# Reading a nanobody interface on a phage tail assembly chaperone

The surface covered by this nanobody is built from several helices and the loops beside them, and it mixes hydrophobic side chains with charged ones. It belongs to a phage tail assembly chaperone from Gemmata, possibly to just one domain of it. Every structure and outcome here is a computed prediction, and none comes from an assay.

Target: MTKEDLIAALKKKPITVTVGDVEVFVKPLTVAEKEKFAAWRKDNPGPIGVVGRLLAASLCDESGALLFAGPEEVADLDGALAEQVWDRVIEISGMGADPKKASSPSGQA

Starting nanobody: QVQLQESGGGLVQAGGSLRLSCAASGSDGSILWMGWYRQAPGKQREFVAISDFVTPNYAGSVKGRFTISRDNAKNTVYLQMNSLEPEDTAVYYCNVFASFREYWGQGTQVTVSA

A model of the two together, with the target as the first chain:
């Protein structure tokens, strides 16, 4: 197994989210992005800045290249767009609990 | 909307232990973090502990004595409070971030007697 094969096996591919008549792609946070967010989070335990940072690290094109340079660019997005993709952003990076799954006896399936 | 049900508060002697629970219900989306704040009589509400997808974080005054944990299958956060001191007496509030919104519980009283 080559290094490239291992890297490919450890990456999830972007998923597609439809917003209106446009498709956007969402990728999981990389190791570096998780570490950067964790460092910032230690000094910022409240909600401000969380959404923008996670969206900026997650929203990408079909190849997985990020659409935004940072949270400042994402801050100008329509809140309705952000809400439509948020559950996918949280899910693909393994960051939250899904209330619908938590209410199901067979939620592990 | 997310609804929060707190439990586990009560009266305990110094040196004792209590375990708080907060269950979140609703179908608004994934919960990003769950945590605890507290407010003593005559004081401002202060941070106690938070559990998200990063390492749990604690206020300095409770570090080493309190442990936060989260059961994602049940959308429930726990606060294990050991070696309780009278200074820990406060109303403890569950705090949850979900669906772009921050939610607060009604609070549960913890009283530590000397």

Residues are numbered sequentially along each chain, not by an antibody scheme. Substitutions are always in the binder. Each mutant is made from the incumbent, the best design so far, and compared with it.

## 1. F53H

In CDR2, the binder's F53 rests against the target's F37, L54 and M95. What happens if it becomes histidine?

The mutant is predicted to bind worse. It has no reliable pose, so its contacts are unknown, but a polar ring probably suits these three hydrophobic neighbours poorly.

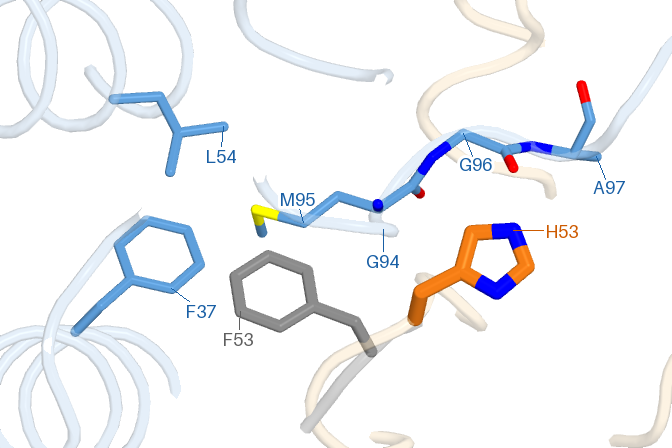
F53H near the target's F37, L54 and M95, with the old side chain gray, the new one orange and target residues blue. Here and below, any dashes link polar atoms that lie close in one sampled model; only those that persist from model to model count as bonds in the text.

## 2. L32Y/D52M

The binder's L32, in CDR1, touches the target's L54 and W86, while D52, in CDR2, forms a salt bridge with the target's R41. How do tyrosine and methionine fare in their places?

Predicted binding is worse, and the placement is uncertain. Methionine cannot form the salt bridge, and tyrosine may bring a hydroxyl into nonpolar surroundings. Either could be responsible.

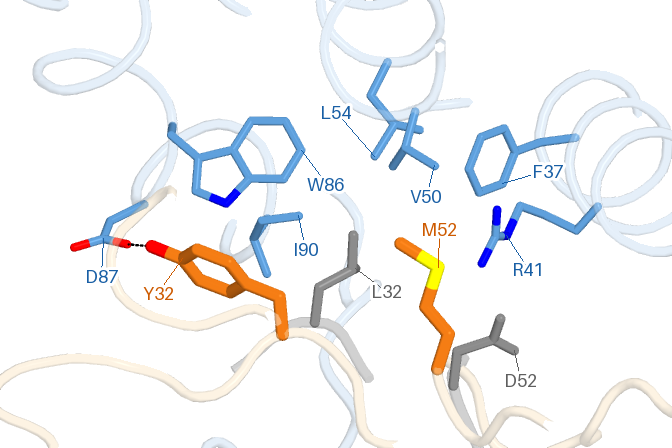
L32Y/D52M with the target's R41, L54 and W86.

## 3. G29L

G29 in CDR1 only grazes the target's P99. What does a leucine side chain do here?

This mutant is expected to bind worse. No dependable pose emerges, and so faint an original contact explains little. The loop may need glycine's backbone freedom.

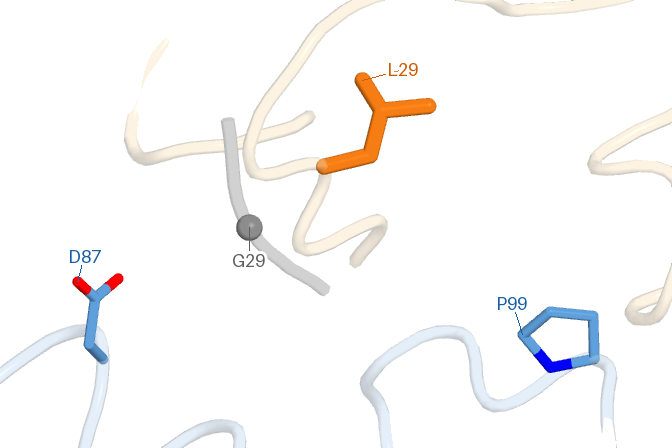
G29L beside the target's D87 and P99.

## 4. F97L

In CDR3, the binder's F97 lies against the target's P47 and V51. How does leucine compare?

It is predicted to bind worse, with no trustworthy pose. Leucine is still hydrophobic, so the ring's size or flat face may be what counts.

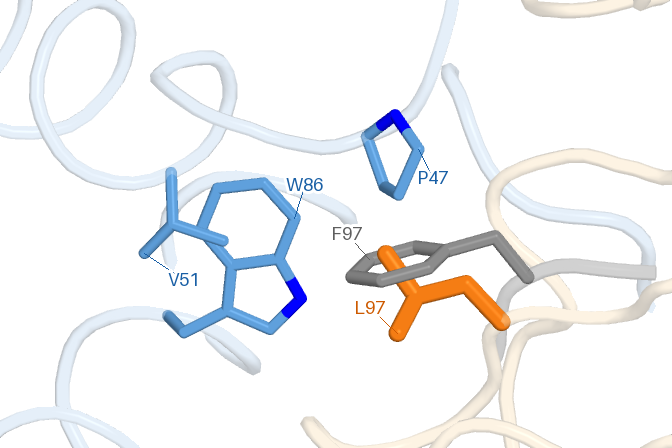
F97L with the target's P47, V51 and W86.

## 5. F53L

The binder's F53 contacts the target's F37, L54 and M95. What if the replacement is leucine this time?

Again the prediction is for worse binding and an unresolved pose. Histidine keeps a ring and leucine keeps the hydrophobicity, so this site seems to want both together.

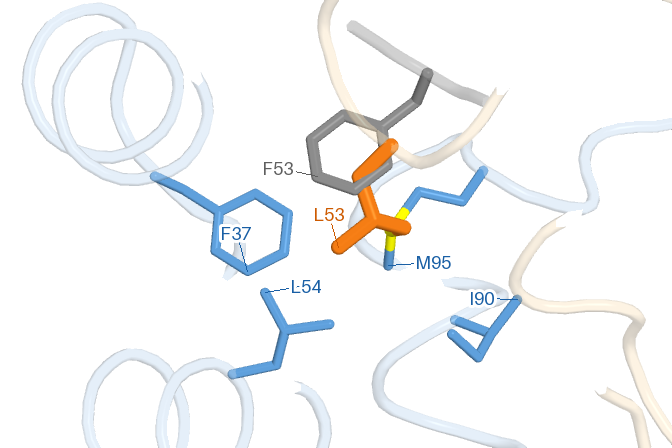
F53L among the target's F37, L54, I90 and M95.

## 6. F100H

F100 in CDR3 covers the target's V51, A82, E83 and W86. What follows from histidine here?

Predicted binding is about the same, and the incumbent stays. Histidine hydrogen-bonds to E83 and still touches W86. The pose shifts, however, and the salt bridge from the binder's D52 to the target's R41 disappears as other packing rearranges. Gains and losses may cancel.

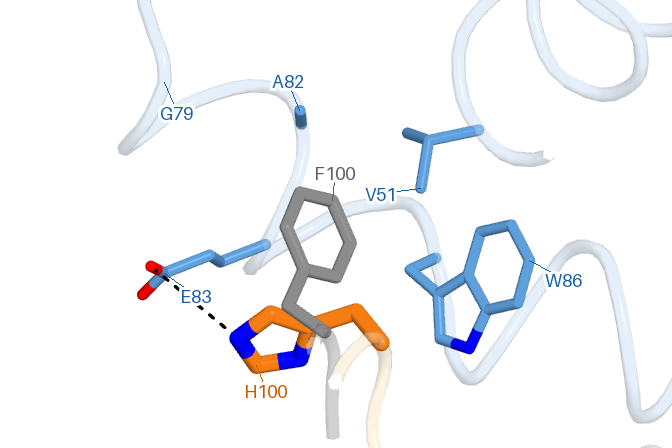
F100H with the target's V51, A82, E83 and W86.

## 7. D52P

The binder's D52 pairs with the target's R41. What is the effect of proline alone?

The mutant is predicted to bind worse and cannot be placed with confidence. Proline removes the charge and also constrains the backbone, so the lost salt bridge is only one candidate explanation.

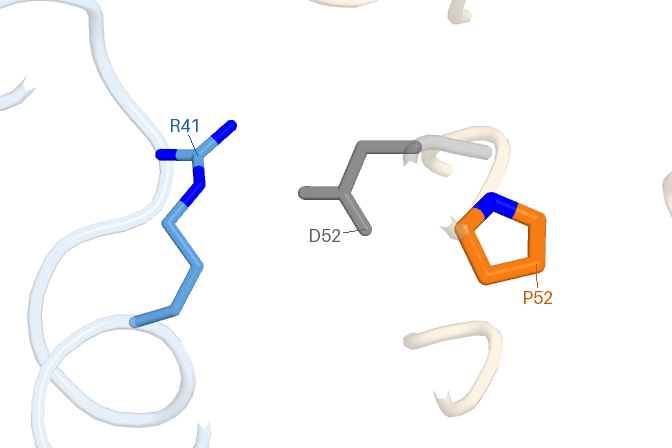
D52P near the target's R41, with the mutant laid onto the earlier design's pose.

## 8. I31F/D52S

I31 in CDR1 makes a backbone-to-backbone hydrogen bond with the target's A97, and the binder's D52 bridges to the target's R41. How do phenylalanine and serine perform together?

The pair is expected to bind worse, again without a settled pose. Their effects cannot be separated, though all three mutants that remove the acid at 52 have lost ground, which suggests that its charge helps.

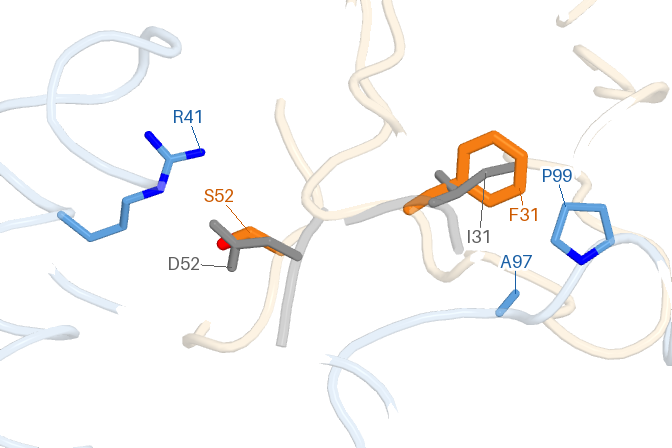
I31F/D52S near the target's R41, A97 and P99, with the mutant laid onto the earlier design's pose.

## 9. S30Y

S30 in CDR1 touches just the target's I90. What does the much larger tyrosine do?

S30Y is predicted to bind better and becomes the incumbent. Tyrosine spreads over the target's D87, I90, E91, G96, A97 and D98, hydrogen-bonding to D98 and, through its backbone, to D87. It probably fills space that serine left open between helix and loop.

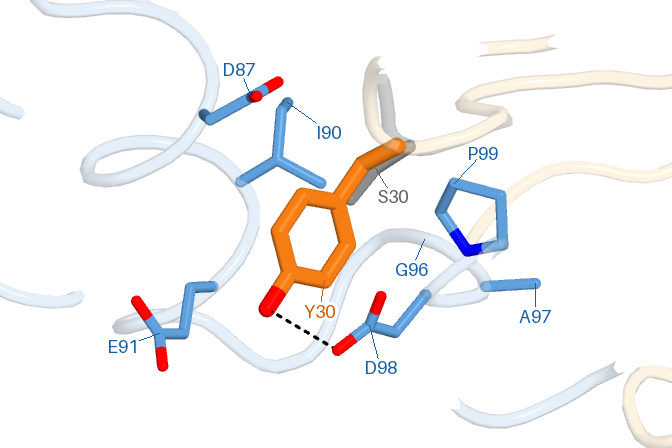
S30Y with the target's D87, I90, E91 and G96 to P99.

## 10. L32N/N57D

The binder's L32 now touches the target's W86 and M95, and N57 in CDR2 hydrogen-bonds to the backbone of the target's R41. What do asparagine and aspartate bring?

Worse binding is predicted, with the pose in doubt. Asparagine is an unlikely partner for hydrophobic groups, and aspartate cannot donate a side-chain hydrogen bond as N57 can. Either change might account for the result.

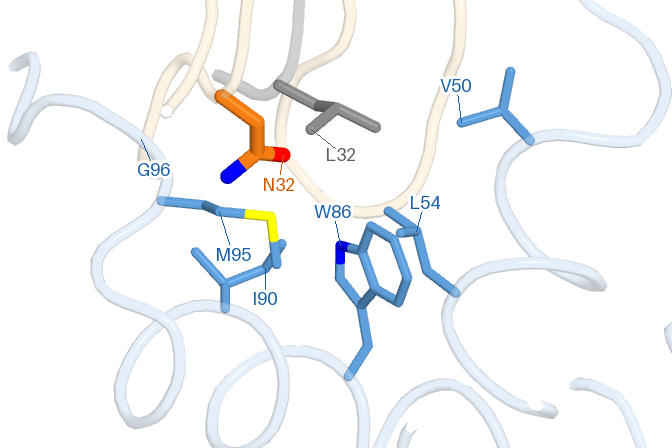
L32N with the target's L54, W86, I90 and M95.

## 11. L32F

Starting again from the binder's L32, against the target's W86 and M95, how does phenylalanine fare?

The mutant is predicted to bind better and takes over as incumbent. F32 reaches the target's V50, L54, W86, I90 and M95, although the binder's N57 loses its hydrogen bond. A larger, wholly nonpolar side chain seems to fill this hollow well. The earlier tyrosine and asparagine results fit that reading, though neither was tested alone.

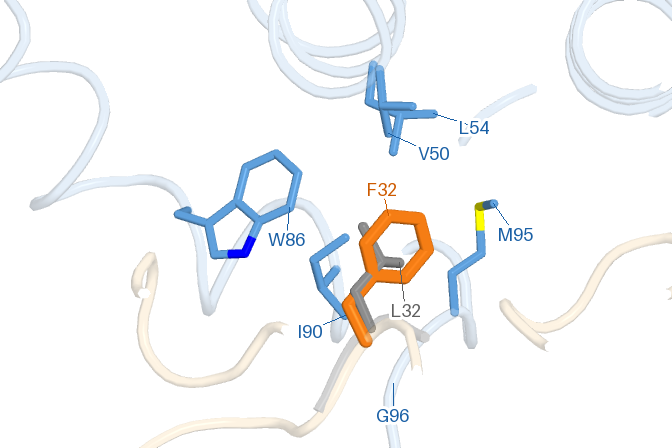
L32F among the target's V50, L54, W86, I90 and M95.

## 12. I31M/R101Y

The binder's I31 bonds through its backbone to the target's A97, and R101 in CDR3 forms a salt bridge with the target's E83. What happens with methionine and tyrosine?

Predicted binding gets worse. M31 keeps the backbone bond, while Y101 touches E83 and hydrogen-bonds to it. Trading a charge pair for a neutral bond is a plausible cost, but I31M may also contribute.

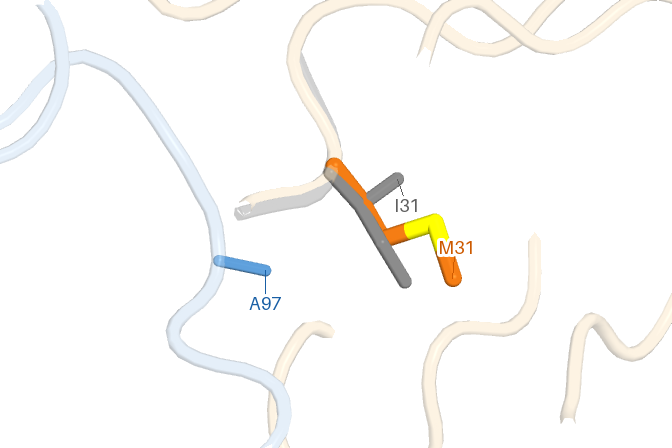
I31M beside the target's A97.

## 13. Y30L

The binder's Y30 lies across the target's D87, I90, E91, G96, A97 and D98. How does leucine compare?

The two are predicted to bind about equally, so Y30 stays. Leucine keeps the backbone bond to D87 and all the packing except with A97, and the binder's N75 now meets the target's P99. Tyrosine's advantage over serine therefore probably comes from bulk more than from its ring or hydroxyl.

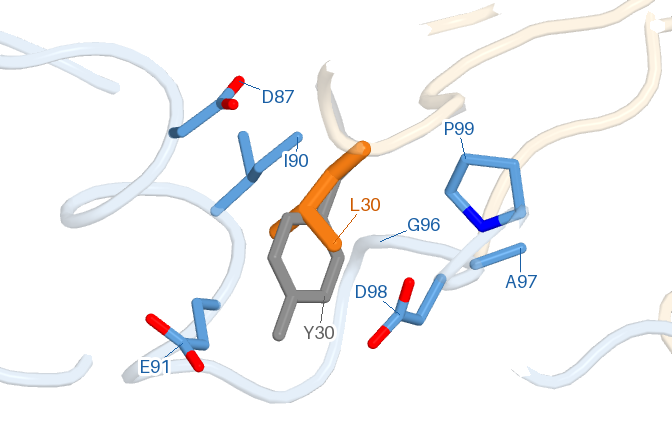
Y30L with the target's D87, I90, E91, G96, A97 and D98.

## 14. D52E/F100M

The binder's D52 pairs with the target's R41, and F100 covers the target's V51, A82, E83 and W86. What comes of glutamate and methionine?

Together they are predicted to bind better, and both enter the incumbent. Each keeps its predecessor's partners. Nearby, the binder's W33 gains contact with the target's R41 and G46, while F32 exchanges the target's V50 and W86 for F37. The longer acid or the flexible methionine may let the interface settle differently, but neither can be credited alone.

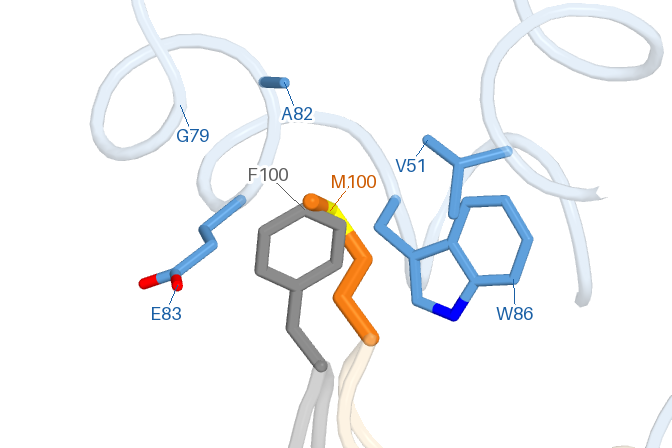
F100M with the target's V51, A82, E83 and W86.

## 15. W33I

W33 in CDR1 sits against the target's R41, G46, P47 and V50. What does isoleucine do in its place?

The mutant is predicted to bind far worse. Isoleucine merely brushes R41, and the binder's N57 loses a hydrogen bond to the backbone of the target's K42. F32 regains some packing, but apparently nothing replaces the broad indole surface.

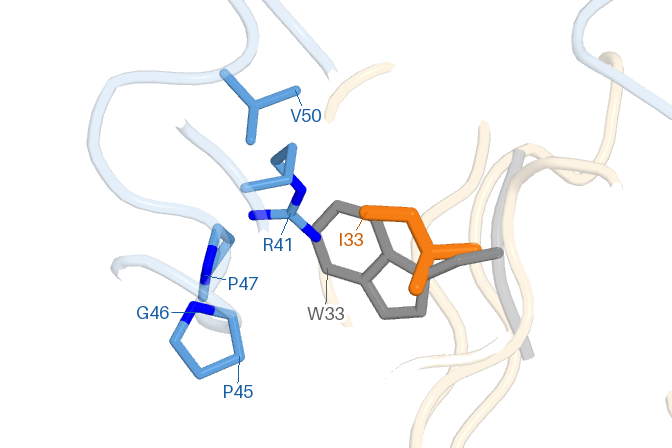
W33I with the target's R41, G46, P47 and V50.

## 16. E102H

The binder's E102, in CDR3, touches only the target's P47. How much does histidine change?

Far worse binding is predicted. H102 holds no steady target contact, the binder's W33 loses the target's R41 and G46, and F32 shifts partners. One lost proline contact hardly explains so large a drop; glutamate may help position its neighbours.

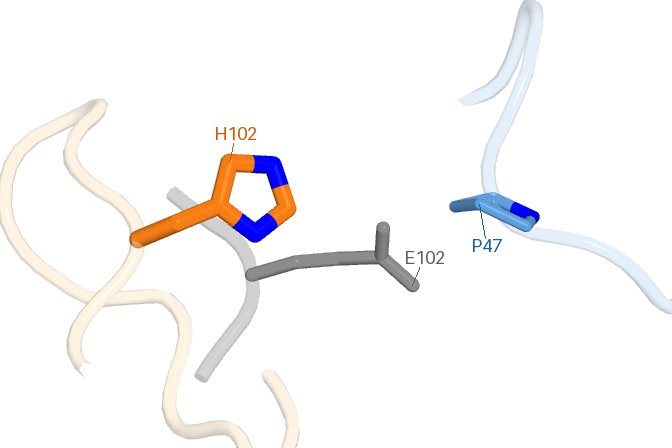
E102H beside the target's P47.

## 17. M100A

The binder's M100 spans the target's V51, A82, E83 and W86. What if it is trimmed to alanine?

Predicted binding is essentially unchanged, and M100 is kept. Alanine still touches E83 and W86, and the binder's F32 regains W86. Together with the histidine result, this suggests a tolerant position where contact with V51 and A82 adds little.

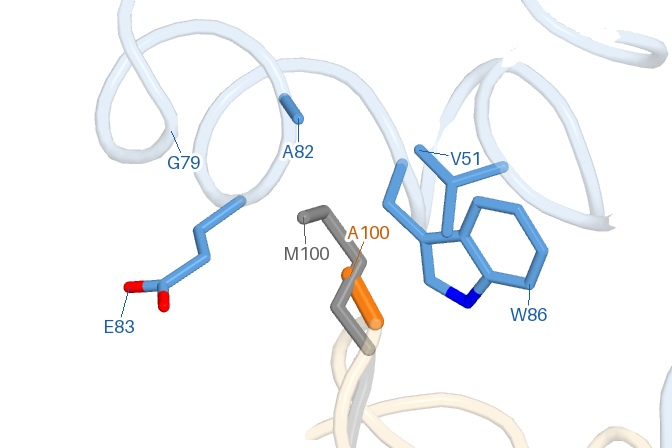
M100A with the target's V51, A82, E83 and W86.

## 18. D28S

D28 in CDR1 makes only slight contact with the target's D87. What is the effect of serine?

The mutant is expected to bind about as well, leaving the incumbent in place. Serine just grazes the target's D87 and P99. The position is probably too peripheral for its charge to matter much.

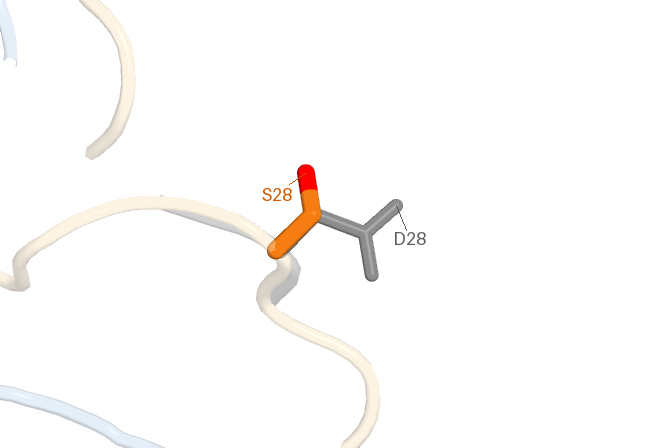
D28S, with no target residue close enough to be drawn.

## The resulting design

The best design carries S30Y/L32F/D52E/F100M. It is predicted to bind far better than the starting nanobody, and its modelled interface is moderately confident.

Final sequence: QVQLQESGGGLVQAGGSLRLSCAASGSDGYIFWMGWYRQAPGKQREFVAISEFVTPNYAGSVKGRFTISRDNAKNTVYLQMNSLEPEDTAVYYCNVFASMREYWGQGTQVTVSA

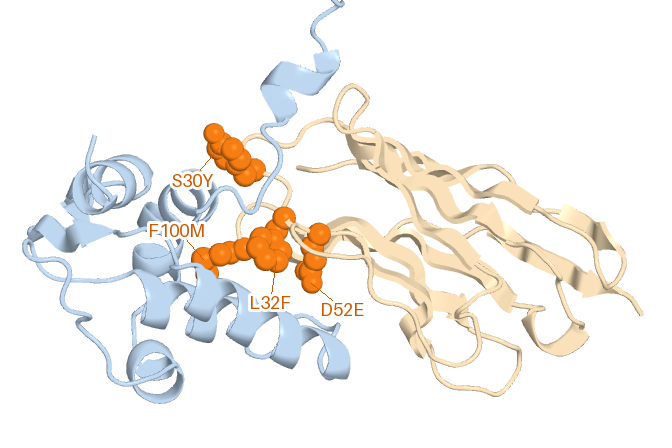
The whole final complex, with the target pale blue, the binder pale orange and side chains that differ from the start as orange spheres.

## What this target wants

The predictions favor large nonpolar side chains at the centre. The binder's F32 and F53 share the hydrophobic patch formed by the target's F37, L54, I90 and M95. Binder W33 covers the target's R41, G46, P47 and V50, and binder F97 ends up against the target's V51 and W86. Position 30 benefits from bulk, either tyrosine or leucine, beside the target's D87, E91 and G96 to D98.

Around this core, the predictions favor an acid at binder position 52, facing the target's R41, and probably arginine at 101, facing the target's E83. The binder's G29 and E102 are worth keeping despite their sparse contacts, while positions 28 and 100 tolerate the changes tried.

The changes to avoid, on these predictions, are replacing the rings at binder positions 33, 53 and 97 with smaller aliphatic groups, and putting histidine at 53 or 102. Polar groups at 32 and loss of the charge at 52 also look unfavorable, though that evidence is less direct.